# Editing an antibody Fv against a PepSY propeptide

The target was Propeptide PepSY and peptidase M4, from Pseudomonadota.

Target sequence: MAHNAKVTMAEARTIALKAHPGKITDEELEKENGGSGLRYSFDIRQGKVTHEVGVDAQSGKVLENKEEGPNPD

Starting Fv: VH: QVQLQQSGPRLVRPSQTLSLTCAISGDSINSRFVKWSWIRQSPSRGLEWLGRTFYIEDFVNKYAVSVESRITVNPDTSRNQFTLQLNSVTPEDTALYYCARLDTVLPPRGAFAYWGQGTLVTVSS VL: QSALTQPASVSGSPGQSITISCTGTSSDIGGRDYVHWYQQHPDKAPKVLLYEVNKRASGVSSRFSGSKSGNTASLTISGLQAEDQADYHCQSLTSVGLPVFGGGTKLTVL

Predicted starting complex, target first:
Amino acid sequence: MAHNAKVTMAEARTIALKAHPGKITDEELEKENGGSGLRYSFDIRQGKVTHEVGVDAQSGKVLENKEEGPNPD
Amino acid sequence: QVQLQQSGPRLVRPSQTLSLTCAISGDSINSRFVKWSWIRQSPSRGLEWLGRTFYIEDFVNKYAVSVESRITVNPDTSRNQFTLQLNSVTPEDTALYYCARLDTVLPPRGAFAYWGQGTLVTVSS
Amino acid sequence: QSALTQPASVSGSPGQSITISCTGTSSDIGGRDYVHWYQQHPDKAPKVLLYEVNKRASGVSSRFSGSKSGNTASLTISGLQAEDQADYHCQSLTSVGLPVFGGGTKLTVL
């Protein structure tokens, strides 16, 4: 098994957009502490504010939904 | 087999625009989950990530703070390539420029596994 | 916007082990397992050695290993060989998720 994810990127994307609607400006799979240890990470812009939303790759649970610090772009 | 082939001028005068092209074979510029970046290298600053384009529902770009007022990265799906434009160059922009590919899902995920051959650009009068 | 901190140079003799450090902050190296290592020989592009702290890229010898403690990541090369003489770069993400590299370390094999 390449990465043991039960949740696909497409499914995680849907979950993240429901938690924080907006435009996805970044998406990736990350190994990170918390939850199962593997999550999909999304940057979602709403106006000039971007949130980082983390979705557990095993459970689909939203692990994080926080405003990013100042973004130089 | 992914390959990145760079082209562009090697000498640019101060205040002009530095333009480089990275042609892609063995993959598509609009492939899902793949980021296409420009990275430069100089003795004084080492490796420096400049910016990238990333296809999600459309191309979304991000740039390093140090160059964000001067840089544009342009994807071109019809030619399967992407360009770097860096405006208003100074001698401090003299560097070895690379294009590079990063996969966000497949191993070695998050790392730049494919690089162009490099283009040494000198900014001088 | 600081580069990650690496020693400028290290040296070792064939057969020995050496370690190269990469120090960041709790916002980058300390915050997630996003530490990658690249080997760069003269006149060549960088090549991935390790990703996600300690995972070897395909074809990379088990002589290369990685670890992280707090805000410092380490690359260890055991059984040092002449062809290991190269520049080594670490990479992580800034607090806003943009790539950032260390200053690089020149390894000399004596």

All structures and binding outcomes here were computed, and none was measured in an assay.

## Round 1

The edits H:F33→Y/H:F54→N/H:E57→Y came first (H: and L: mark the binder's heavy and light chains, target residues have no prefix, and each chain is numbered sequentially). H:F33 had rested against M9 and E27, H:F54 against D26 and E27, and H:E57 had formed a salt bridge with R13.

The modelled interaction got weaker, so the starting design remained the reference, the best so far. The variant could not be placed reliably. Losing an aromatic ring or a charge pair may have contributed.

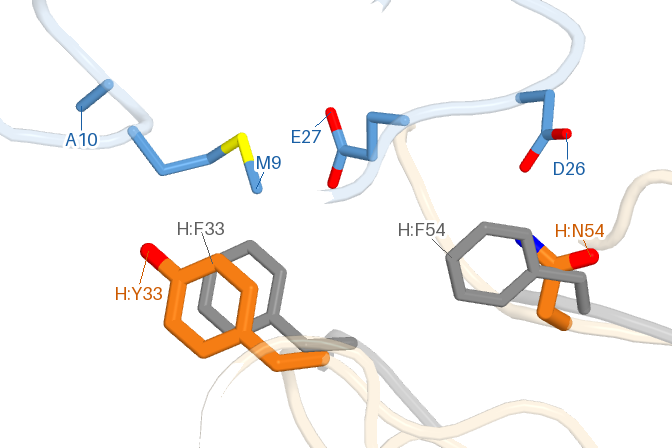
H:F33→Y/H:F54→N near M9, A10, D26 and E27, with old side chains gray, new ones orange and target residues blue. Here and below, any dashes link polar atoms that lie close in one sampled model; the discussion ignores those that don't recur across predictions.

## Round 2

H:I56→F changed a CDR-H2 residue that lay along the target strand from I24 to E27. A large predicted loss followed, and the edit was dropped. No dependable binding mode emerged; perhaps the bulky ring could not fit where the branched isoleucine had.

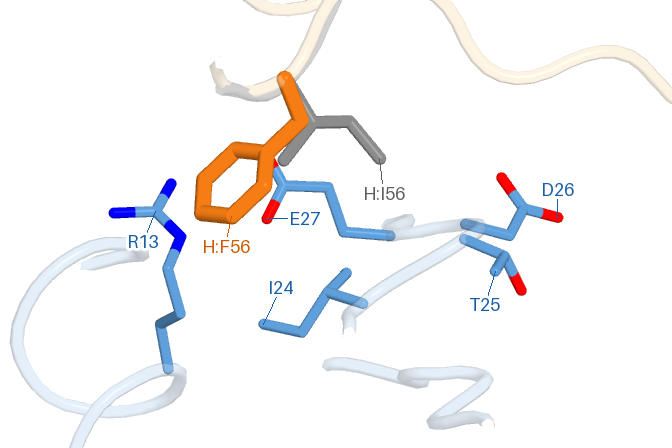
H:I56→F with R13 and I24 to E27.

## Round 3

H:R109→L/L:R32→Y replaced two arginines. H:R109 in CDR-H3 had touched L29, while L:R32 in CDR-L1 had paired with E30 and E52 and leaned on E32.

The modelled interaction became much weaker, and the reference stood. The complex was too uncertain to read, but removing positive charge opposite an acidic surface was a plausible cause.

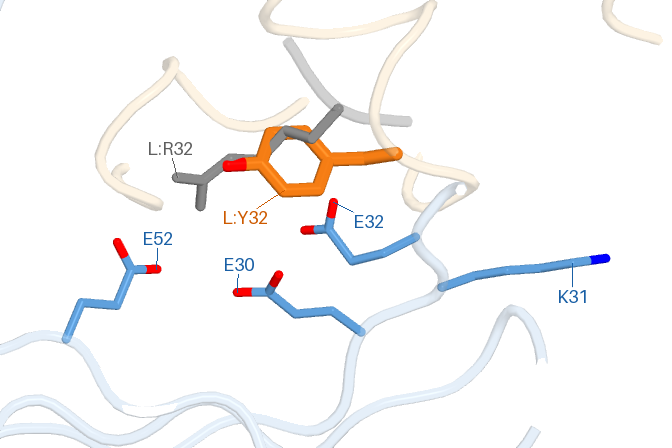
L:R32→Y with E30, K31, E32 and E52.

## Round 4

Next came H:T104→L/H:V105→G/L:V96→F. In CDR-H3, H:T104 had touched E28 and shared a backbone hydrogen bond with L29, which H:V105 also contacted. L:V96 in CDR-L3 had only grazed E68, G69 and N71.

Predicted binding was about unchanged, and the edits were not kept. H:L104 lay against E27 and E28 without the backbone bond, H:G105 left L29, and L:F96 found no lasting partner. New packing may have offset what was lost.

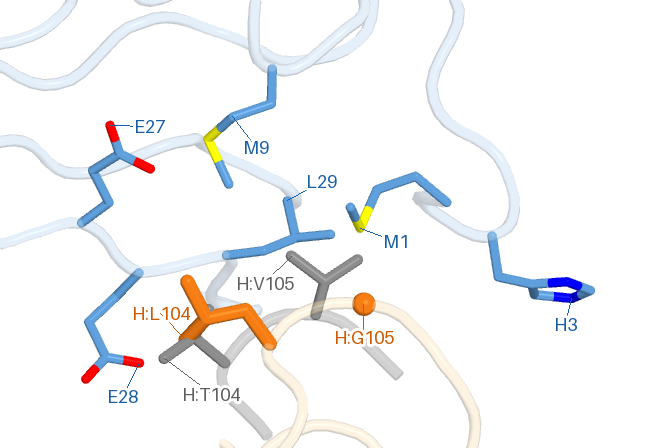
H:T104→L/H:V105→G with M1, H3, M9 and E27 to L29.

## Round 5

H:V105→G/L:Y34→F/L:V96→K altered the valine on L29, a CDR-L1 tyrosine that brushed E28, and the valine near E68, G69 and N71.

This gave a predicted loss, leaving the reference in place. L:K96 hydrogen-bonded to the N71 backbone, but neither H:G105 nor L:F34 held a contact. H:T104 lost its bond to L29, though round 4 had tolerated that, so the contacts did not clearly explain the result.

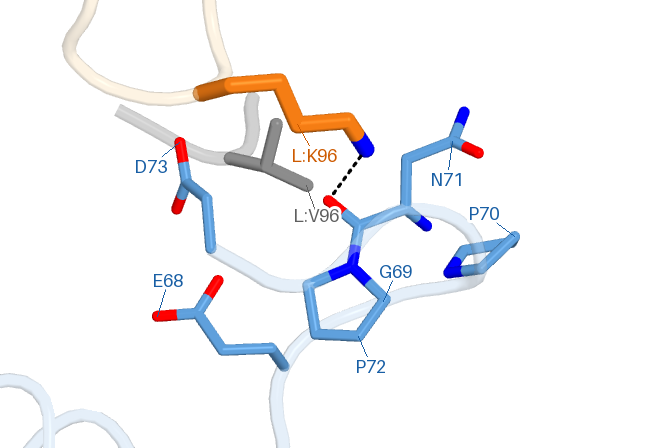
L:V96→K beside E68 to D73.

## Round 6

H:E57→Q/L:R32→E/L:V96→I changed the partner of R13, the arginine bridging E30 and E52, and the valine grazing N71.

The predicted loss was large, and all three were discarded. No trustworthy structure resulted. Glutamate at L:32 would probably be repelled by its acidic neighbours, consistent with round 3, although neither round isolated that position.

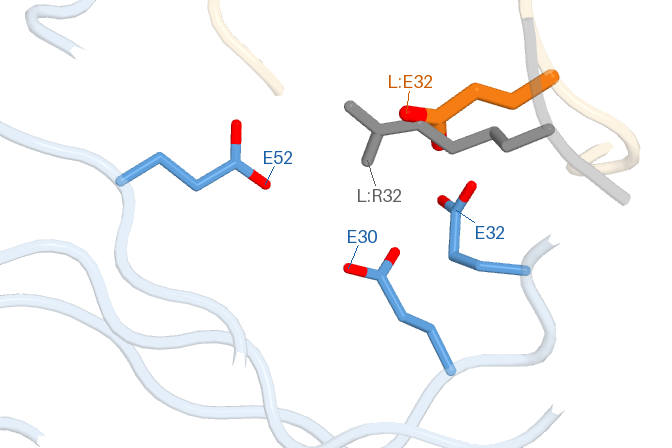
L:R32→E with E30, E32 and E52.

## Round 7

L:L93→R/L:T94→R placed two arginines in CDR-L3. L:L93 had scarcely reached E28 and E30, and L:T94 had lacked a regular contact.

The modelled interaction got stronger, and this design became the reference. L:R93 formed salt bridges with E28, E30 and E52, whereas L:R94 only skimmed P72. L:R32 also gained a bridge to E32. Matching the acidic cluster with positive charge was the likely benefit, though the two edits were not tested apart.

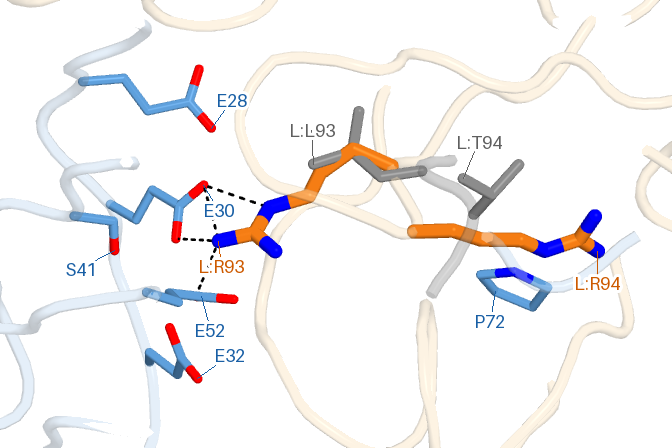
L:L93→R/L:T94→R with E28, E30, E32, S41, E52 and P72.

## Round 8

H:V60→T/L:G31→E/L:V96→I followed. H:V60 in CDR-H2 had sat against T25, and L:G31 in CDR-L1 had just reached E32. In this reference, L:V96 lay on D26, E28, S41, D43 and E52.

A predicted gain carried all three forward. H:T60 kept its packing and added a hydrogen bond to the T25 backbone, which valine's side chain cannot make. L:E31 bonded to N33 through its backbone, despite sitting near the like-charged E32. L:I96 reached F42 in place of E52. Better packing or the added hydrogen bonds could have been responsible.

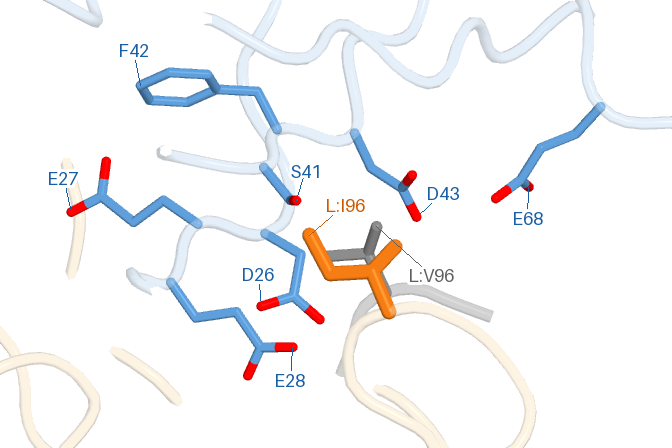
L:V96→I with D26 to E28, S41 to D43 and E68.

## Round 9

H:I56→H/L:E52→K replaced the isoleucine along I24 to E27 and a CDR-L2 glutamate touching K31.

The pair brought a large predicted loss and was set aside. The binder shifted on the target: H:H56 left the strand for M9, and L:K52 paired with E32. Together with round 2, this suggested that H:56 accommodated rings poorly, although the charge reversal may also have moved the binder.

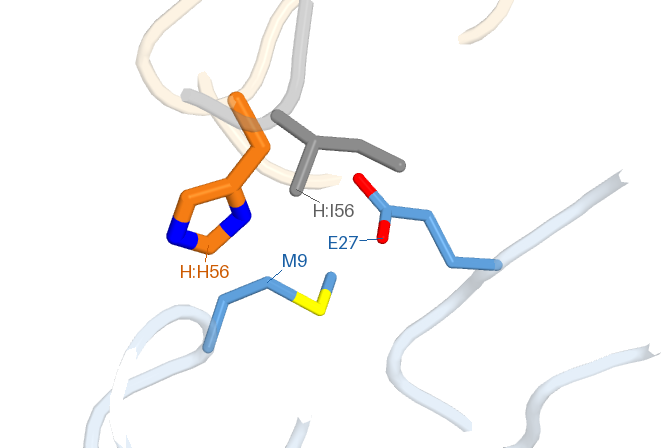
H:I56→H with M9 and E27, the old binder laid onto the new pose.

## Round 10

L:L98→K changed a CDR-L3 leucine that had made no consistent contact with the target.

The modelled interaction strengthened, giving a new reference. L:K98 hydrogen-bonded to N71 and the P72 backbone, and framework residues H:Y63, H:V65 and H:E68 also met N71. The long, polar side chain probably helped hold the target's C-terminal tail between the two chains.

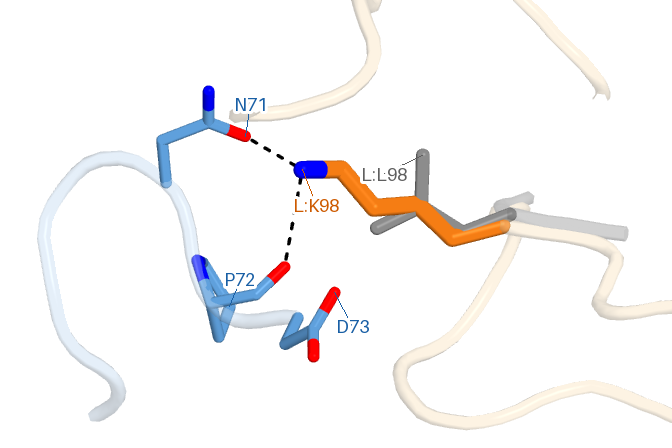
L:L98→K with N71, P72 and D73.

## Round 11

The edits were H:K35→H/L:Y34→R/L:K98→N. H:K35 in CDR-H1 had bridged D26 and E28, L:Y34 had rested on E30, and L:K98 had held N71 and P72.

A much weaker modelled interaction left the reference unchanged. L:R34 paired with E28 and E30, but H:H35 made only a hydrogen bond to D26, and L:N98 bonded to D73 instead. H:R52 and H:K62 lost their salt bridges to D26 too. Disruption there may have outweighed the new charge pairs.

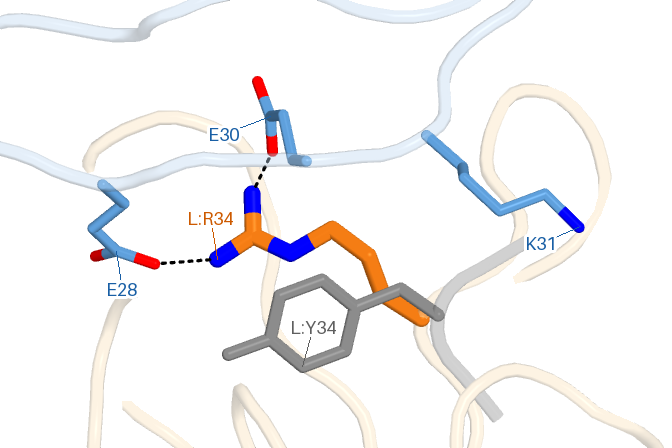
L:Y34→R with E28, E30 and K31.

## Round 12

L:E31→G/L:Y34→F/L:K98→L altered the glutamate bonded to N33, the tyrosine on E30, and the lysine on N71 and P72.

The result was a large predicted loss, and nothing was retained. L:G31 kept a backbone bond to N33 and L:F34 still touched E30, but L:L98 let go of the tail, and heavy-chain contacts with N71 vanished. Undoing round 10 was the likeliest cause.

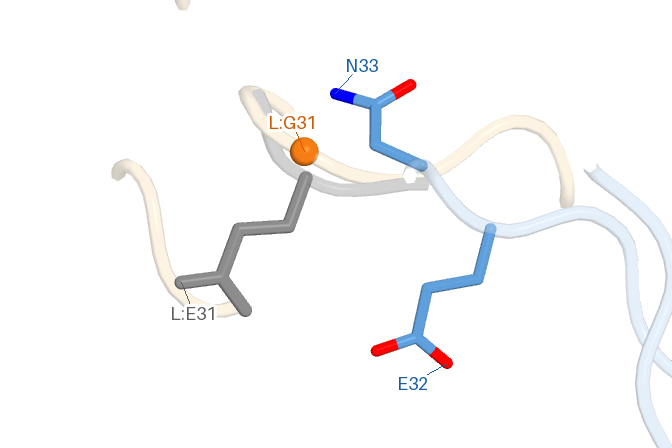
L:E31→G with E32 and N33.

## Round 13

H:K35→E reversed the charge of the lysine paired with D26 and E28. The modelled interaction weakened sharply, so lysine stayed. The variant had no reliable placement, but a carboxylate facing two acidic residues would be expected to turn attraction into repulsion.

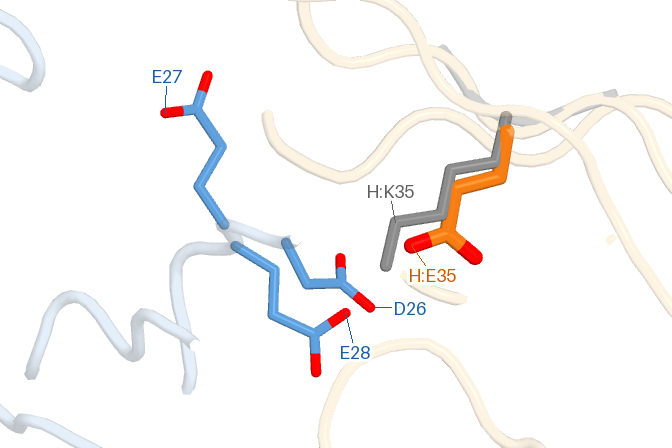
H:K35→E with D26 to E28, the variant laid onto the earlier design's pose.

## Round 14

L:Y34→F/L:K55→E/L:I96→V changed the tyrosine on E30, a CDR-L2 lysine near the like-charged K31, and the isoleucine over D26, E28 and S41 to D43.

Predicted binding held roughly level, and the reference was kept. L:F34 stayed on E30, L:E55 hardly met K31, and L:V96 covered much the same patch, with E52 replacing F42. L:E52 gained a salt bridge to K31. The tyrosine hydroxyl and isoleucine's extra carbon seemed dispensable, unless opposing effects cancelled.

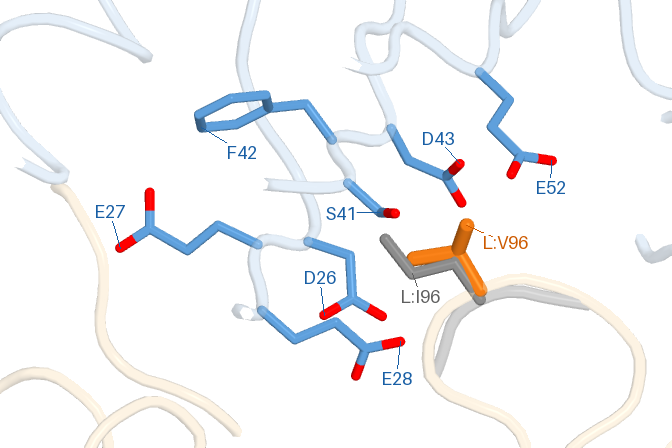
L:I96→V with D26 to E28, S41 to D43 and E52.

## Round 15

L:E31→G was tested alone, removing a side chain near E32 from a residue whose backbone bonded to N33.

There was little predicted change, and the reference retained glutamate. Glycine preserved the bonds to N33, which needed no binder side chain. This pointed further to L:98 in round 12, and suggested that the gain in round 8 owed more to its other edits.

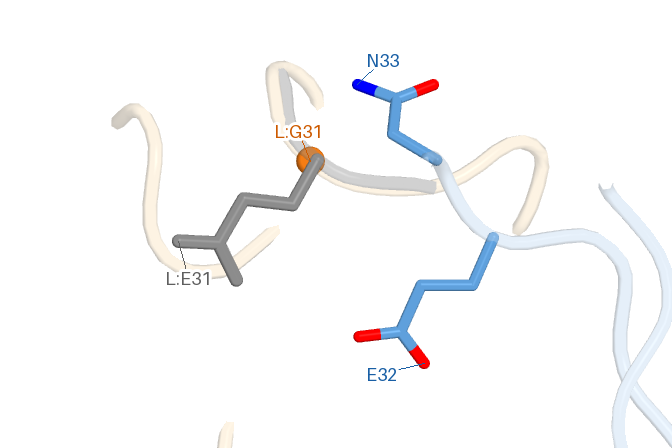
L:E31→G beside E32 and N33.

## Round 16

L:R32→N/L:R94→H replaced one arginine salt-bridged to E32 and another lying against D73.

The variant was rejected after a large predicted loss. L:N32 touched E32 without a charge pair, L:H94 had no stable contact, and H:Y63 and H:E68 released N71. Reduced positive charge and a looser tail may both have mattered.

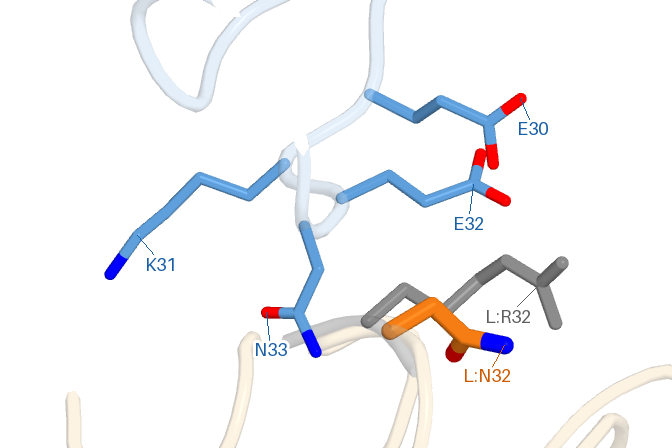
L:R32→N with E30 to N33.

## Round 17

H:R52→N shortened a CDR-H2 residue that had paired with D26 and hydrogen-bonded to the T25 backbone.

The modelled interaction got weaker, so arginine remained. H:N52 made no persistent contact, H:T60 came off T25, and H:F54 came off E27. The arginine's reach and charge probably helped seat the surrounding loop.

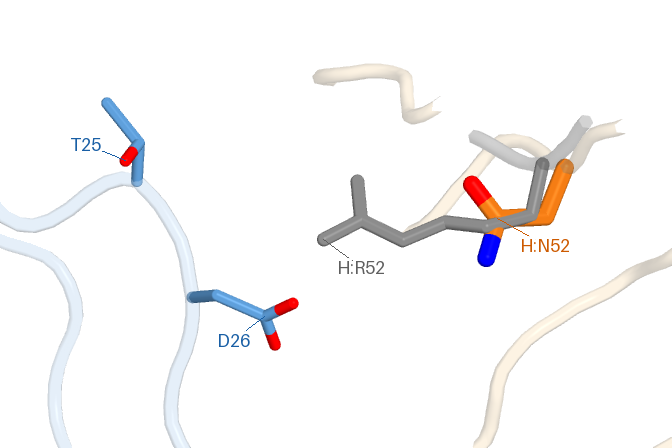
H:R52→N with T25 and D26.

## The final design and what the target wants

The best design came from round 10, with a large predicted gain over the start and a confidently modelled interface. It carried H:V60→T/L:G31→E/L:L93→R/L:T94→R/L:V96→I/L:L98→K.

Final Fv: VH: QVQLQQSGPRLVRPSQTLSLTCAISGDSINSRFVKWSWIRQSPSRGLEWLGRTFYIEDFTNKYAVSVESRITVNPDTSRNQFTLQLNSVTPEDTALYYCARLDTVLPPRGAFAYWGQGTLVTVSS VL: QSALTQPASVSGSPGQSITISCTGTSSDIGERDYVHWYQQHPDKAPKVLLYEVNKRASGVSSRFSGSKSGNTASLTISGLQAEDQADYHCQSRRSIGKPVFGGGTKLTVL

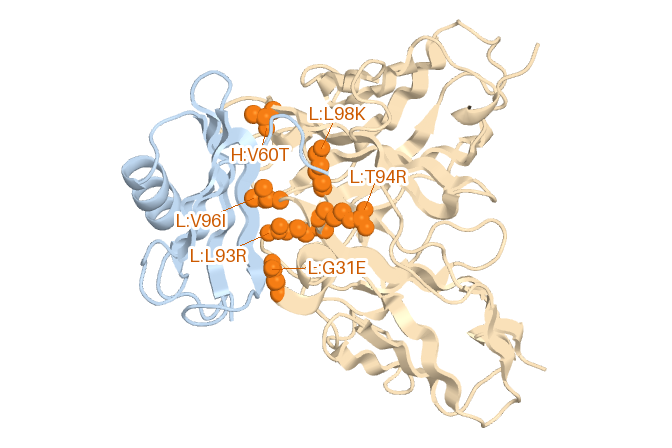
The final complex, with the target pale blue, the binder pale orange and side chains that differ from the start as orange spheres.

The predictions favored long, positive side chains facing the acidic stretch of D26, E28, E30 and E32. Single edits supported H:K35 and H:R52, while the evidence for L:R32, L:R93 and the tail-facing L:R94 came from combined edits. Lysine at L:98, donating hydrogen bonds to the tail, gave a predicted gain by itself.

Around these charges, the favored design packed branched side chains onto the strands: isoleucine at H:56, threonine at H:60 with its bond to T25, and isoleucine at L:96, where valine also appeared acceptable. L:31 bonded through its backbone and accepted glycine or glutamate.

The predictions argued against rings at H:56 and against neutralizing or reversing the positive residues above. Added positive charge appeared useful only when the existing contacts along I24 to L29 stayed largely intact.